# A minibinder against 4a-hydroxytetrahydrobiopterin dehydratase

The target was 4a-hydroxytetrahydrobiopterin dehydratase from Gammaproteobacteria.

Target sequence: MQLPTIHESWRLERNATGLARQFSFESYSQTRRFLDALADLSEREGYYPNLNFNRTQVNVGIEADAKTLGSKEYGFAAQTDTLISDRLVDEGE

Starting binder: SKKRVRLRWNADGNPYAEYLILSFLYKDGKPVKMMTKDAVGGEATVEYEDEKDEYEPVFIVSPIN

Here is the predicted structure of the unmutated complex.
């Protein structure tokens, strides 16, 4: 089974049992839209990441339930990556 | 039924300070809903539907100034 490709900014944490990425935005409007999209993704996938945030930054943490990162965790990370692509296209105009 | 939770926190005496409230609803020890709400000052009310009183809410309040 091949793991999904994730953005190069994801980092391994906690003895390689977690993935973490900081997302940075130009405005609170972008940050809020990202968090709302992440909430929708979380509901669809049945998984809710650890979050730490301020007006322009969101730190997303994904932890493996079984202490081994697998396709579920990498899949969630990859889908999270797509949320900023949609945001950038909309806001880049 | 609809639930209302009133939150209060220390805004350091600044009634114009802005915050984002991130709310998680837990059922049987697992998160099942995530919600966001803006707030100004040191208080806010979060509303959610809870038909059988089965959700336990957890709140994160962060400055967005």
């Amino acid at each position: 089974m091949q793991l999904p490709t994730i953005h190069e900014s994801w980092r391994l944490e906690r003895n390689a049992t977690g993935l973490a990425r900081q997302f940075s935005f130009e405005s609170y409007s972008q940050t809020r839209r990202f968090l709302d999209a992440l909430a929708d993704l979380s509901e669809r996938e049945g998984y809710y990441p650890n979050l730490n945030f301020n007006r322009t930054q969101v730190n997303v943490g994904i932890e493996a339930d079984a202490k081994t990162l697998g396709s579920k965790e990498y899949g969630f990370a990859a889908q999270t990556d797509t949320l900023i692509s949609d945001r950038l296209v909309d806001e880049g105009e | 039924s609809k639930k209302r939770v009133r939150l209060r926190w220390n805004a350091d005496g600044n009634p114009y300070a802005e915050y984002l409230i991130l709310s998680f609803l837990y059922k049987d020890g697992k998160p099942v809903k995530m919600m966001t709400k803006d707030a100004v000052g040191g208080e806010a009310t979060v509303e959610y539907e809870d038909e059988k009183d089965e959700y336990e809410p957890v709140f994160i309040v962060s400055p967005i100034n």

All structures and changes in binding described here were computed, not measured.

## The binder's sheet face

The first variant put valine in place of binder Leu22, histidine in place of Met34 and aspartate in place of Ser62, and ranked far below the starting design. Leu22 had rested on target Leu51 and Phe53, Met34 on Ala39, Tyr48 and Leu51, and Ser62 had hydrogen-bonded to the Phe53 backbone. The variant could not be docked reliably. Less hydrocarbon and more polarity probably suited this greasy patch poorly, though no single replacement could be blamed.

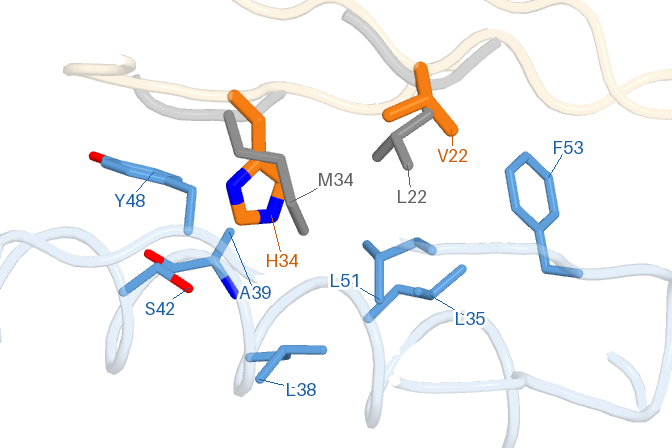
Binder His34 and Val22, overlaid on the earlier pose near target Tyr48, Leu51 and Phe53, with old side chains gray, new ones orange and target residues blue. Dashes in these pictures mark polar contacts in a single prediction; a bond that most other predictions lack is treated as absent in the text.

Threonine in place of binder Asp38 was expected to hurt. The aspartate had made a salt bridge with target Arg32 and a hydrogen bond to Tyr28. The new pose was uncertain, but a neutral threonine could not have kept the charge pairing.

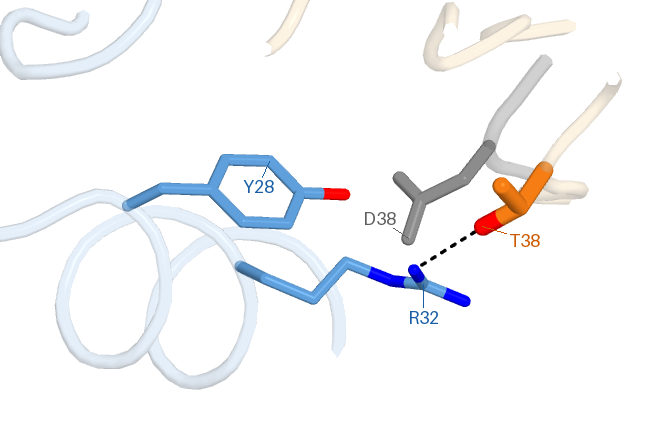
Threonine in place of binder Asp38, with target Tyr28 and Arg32.

With phenylalanine in place of binder Lys33, predicted binding was reduced. Lysine had paired with target Glu43 and made a backbone hydrogen bond to Tyr48. No dependable pose emerged; an aromatic ring was plausibly a poor neighbour for the carboxylate.

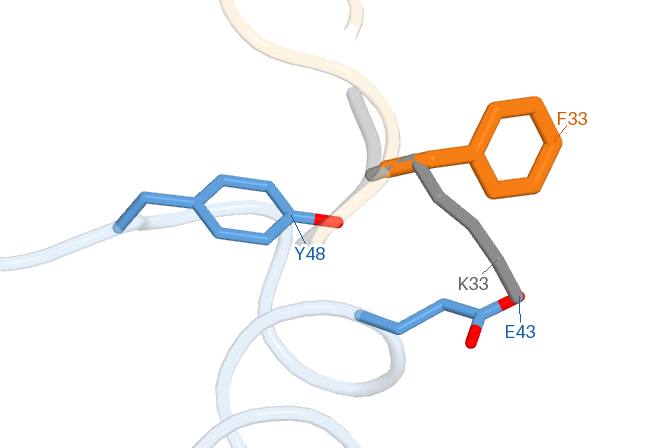
Phenylalanine in place of binder Lys33, with target Glu43 and Tyr48.

Serine in place of binder Met34 was predicted to destabilize the complex greatly. The binding mode became unclear. Serine was presumably too small and polar to cover target Ala39, Tyr48 and Leu51 as methionine had.

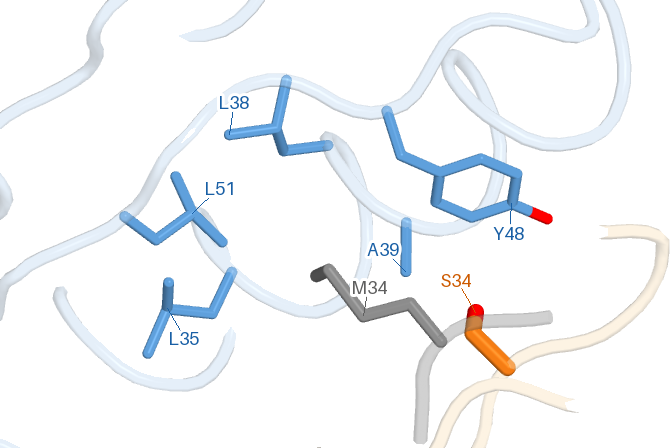
Serine in place of binder Met34, with target Ala39, Tyr48 and Leu51.

A variant with phenylalanine in place of binder Val32, leucine in place of Ser62 and tyrosine in place of Ile64 was far inferior by the score. Val32 had bonded through its backbone to target Tyr48, Ser62 had bonded to Phe53, and Ile64 had leaned on Tyr28 and Arg55. All the new side chains were bulkier, so crowding was possible, but without a trustworthy pose the cause stayed open.

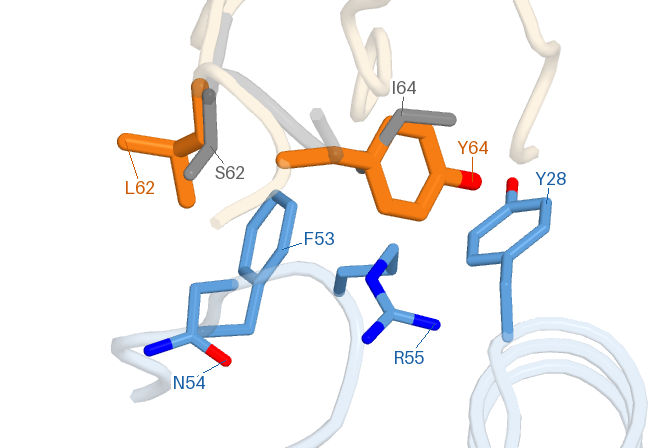
Binder Leu62 and Tyr64, overlaid on the earlier pose near target Tyr28, Phe53 and Arg55.

## Along the target's strand and helix

Lysine in place of binder Ile60 was predicted to stabilize the complex. Isoleucine had only packed against target Phe53. Lysine kept that contact and added a hydrogen bond to the Leu51 backbone, although binder Thr36 stopped packing against target Arg32. A long aliphatic stem with a donor at its tip seemed to suit a ring lying beside accessible backbone. This variant became the current lead.

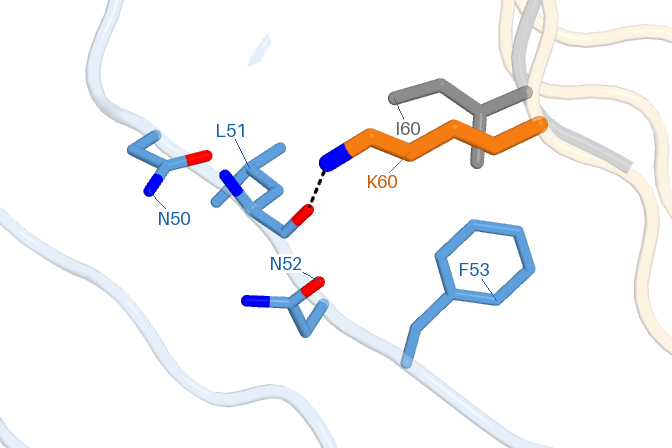
Lysine in place of binder Ile60, with target Leu51, Asn52 and Phe53.

Tyrosine in place of binder Phe24 ranked lower than the current lead. Both rings lay against target Leu51, and tyrosine added a hydrogen bond to the Pro49 backbone. The contacts did not account for the loss, though stripping water from the hydroxyl may have cost more than the bond returned.

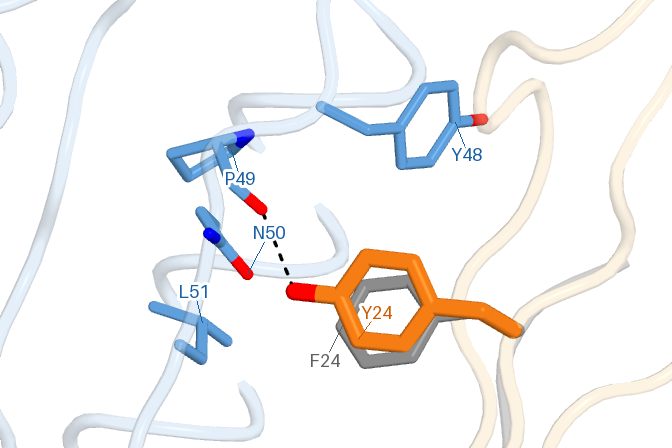
Tyrosine in place of binder Phe24, with target Tyr48, Pro49 and Leu51.

Predicted binding was improved by glutamine in place of binder Thr36. Threonine had hydrogen-bonded to Arg32 and Asp36 on the target's helix, whereas glutamine bonded only to Asp36. The longer amide perhaps met that carboxylate at a better angle. Gln36 joined Lys60 in the current lead.

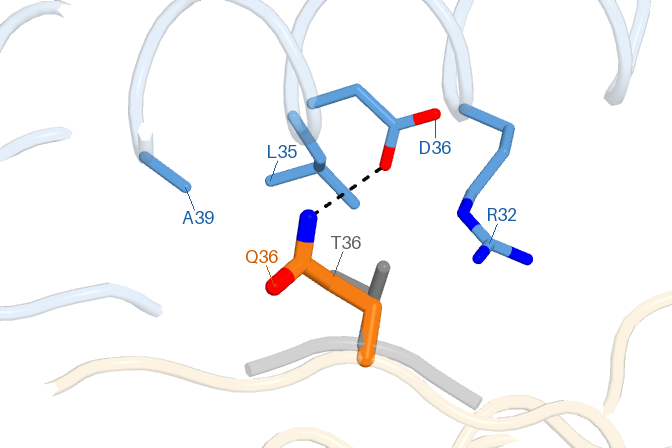
Glutamine in place of binder Thr36, with target Arg32 and Asp36.

## The binder's third strand and C-terminal end

Aspartate in place of binder Lys33 was expected to hurt badly. No convincing pose was found. Where lysine had made a salt bridge with target Glu43, aspartate would have brought like charges together.

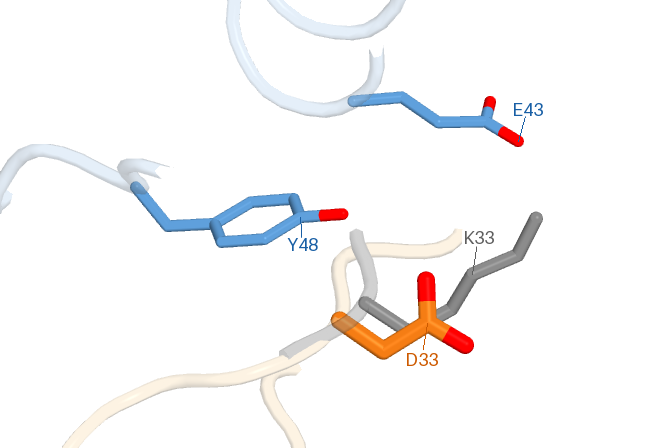
Aspartate in place of binder Lys33, with target Glu43 and Tyr48.

Valine in place of binder Ile64 ranked far lower. Valine still touched target Tyr28 and Arg55, as isoleucine had, so the contacts offered no explanation for so large a drop.

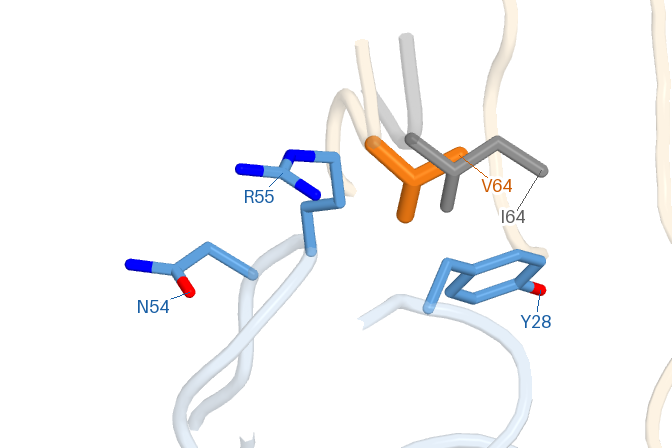
Valine in place of binder Ile64, with target Tyr28 and Arg55.

Phenylalanine in place of binder Lys33, now tried alongside Lys60 and Gln36, greatly reduced predicted binding. The pose was again unresolved, and the ring had no charge to offer target Glu43.

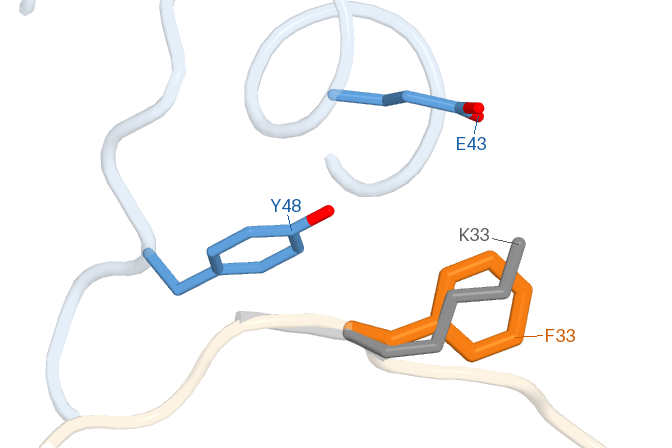
Phenylalanine in place of binder Lys33, beside target Glu43 and Tyr48.

Serine in place of binder Asn65 was superior by the score. Both residues merely grazed target Arg55, leaving the gain unexplained. Ser65 was carried into the current lead.

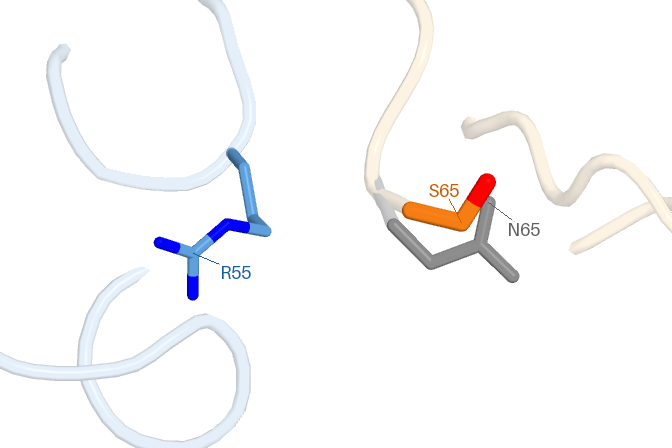
Serine in place of binder Asn65, with target Arg55.

Phenylalanine in place of binder Pro63 was predicted to destabilize the complex severely. Proline had brushed target Asn54 and Arg55, and the ring brushed only Arg55. The binder shifted, losing the salt bridge from its Lys33 to target Glu43, the packing of its Asp38 on target Tyr28, and that of its Lys60 on target Phe53. The large ring apparently disturbed the seating while gaining little itself.

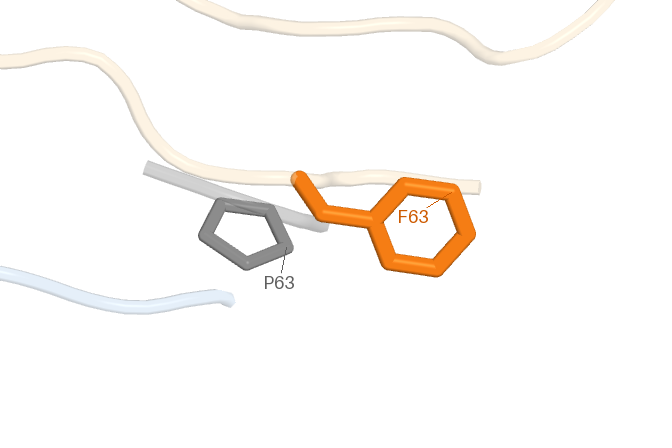
Phenylalanine in place of binder Pro63, with no target residue near enough to draw.

## The hydrophobic centre and its flanks

Valine in place of binder Leu20, lysine in place of Leu22 and glutamate in place of Pro63 together ranked far lower. Leu20 had covered target Tyr28, Arg32 and Phe53, and Leu22 had covered Leu51 and Phe53, while Pro63 was peripheral. The variant could not be placed with confidence. Shortening one leucine and charging the other probably spoiled the nonpolar centre, but the replacements were not tested separately.

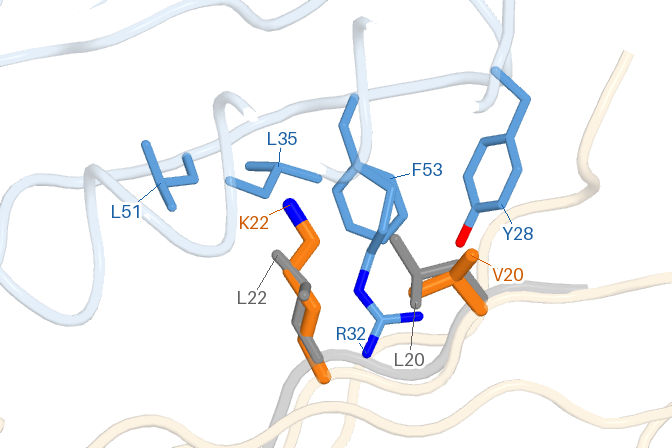
Binder Lys22 and Val20, overlaid on the earlier pose near target Tyr28, Arg32, Leu51 and Phe53.

Phenylalanine in place of binder Lys33, this time with Ser65 present, was far inferior by the score. Once more it removed the partner of target Glu43 and gave no reliable pose.

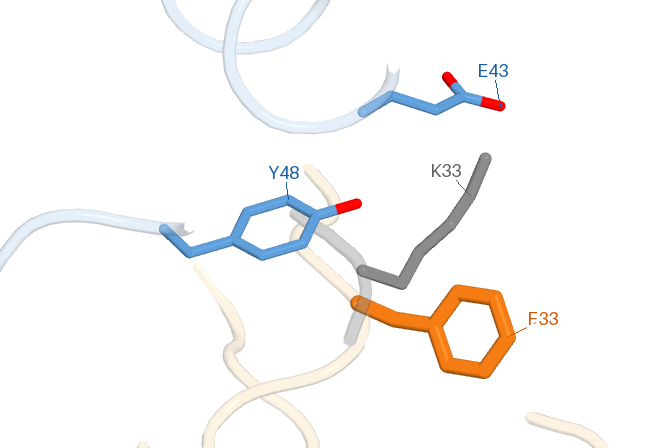
Phenylalanine in place of binder Lys33, near target Glu43 and Tyr48.

Leucine in place of binder Met34, valine in place of Pro63 and valine in place of Ile64 were together expected to help. Leu34 kept target Ala39 and Tyr48 but let go of Leu51. Val63 skimmed Asn54 and Arg55 as proline had, and Val64 kept Tyr28 but not Arg55. Elsewhere, target Tyr28 lost its packing with binder Leu20 and its hydrogen bond with binder Asp38, and the salt bridge from binder Lys33 disappeared.

These losses did not explain the gain, and no replacement could take sole credit. Val64 alone had ranked far lower, so its effect seemed to depend on context. All three replacements were kept.

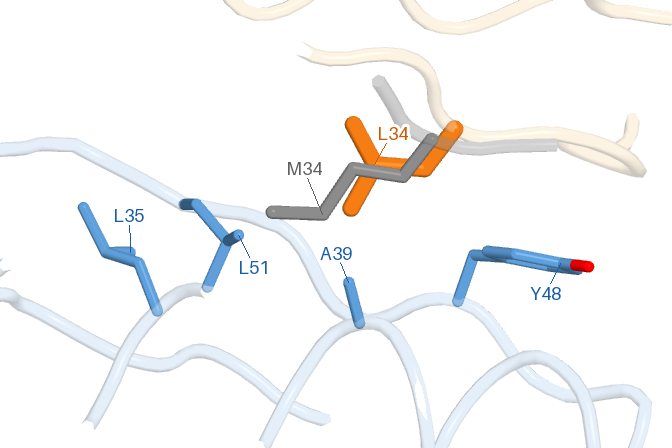
Leucine in place of binder Met34, with target Ala39, Tyr48 and Leu51.

That variant was the best overall. Carrying Leu34, Gln36, Lys60, Val63, Val64 and Ser65, it ranked far above the start and had a confidently modelled interface.

Final binder: SKKRVRLRWNADGNPYAEYLILSFLYKDGKPVKLMQKDAVGGEATVEYEDEKDEYEPVFKVSVVS

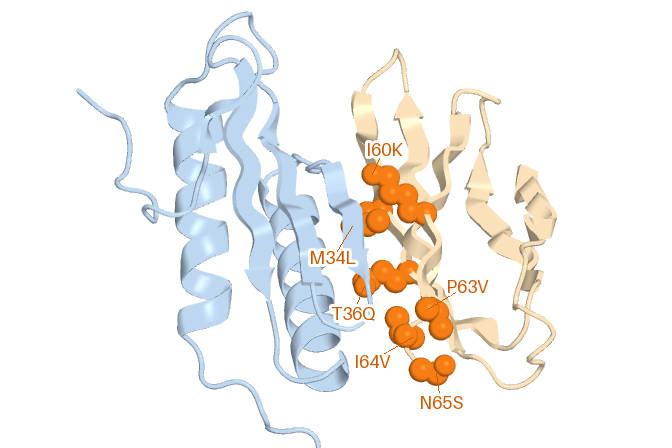
The final complex, with the target pale blue, the binder pale orange and side chains that differ from the start as orange spheres.

## What this target wants

The predictions favored a nonpolar centre, with binder Leu20, Leu22 and Phe24 over target Leu51 and Phe53, and a sizeable aliphatic residue at binder position 34 against target Ala39 and Tyr48. Binder Pro31 and the Val32 backbone also held target Tyr48, while binder Val64 covered target Tyr28.

Around that centre they favored well-matched polar groups. Binder Lys60 and Ser62 bonded to the backbone of the target's strand, binder Gln36 and Asp38 met target Asp36 and Arg32, and binder Lys30 paired with target Asp65. Lysine was preferred at binder position 33, even though its salt bridge was absent from the final model.

On the binder, the predictions argued against serine at 34, tyrosine at 24, threonine at 38, phenylalanine or aspartate at 33, and phenylalanine at 63. Charge at 22 and bulk at 62 were suspect, but were tested only in combinations.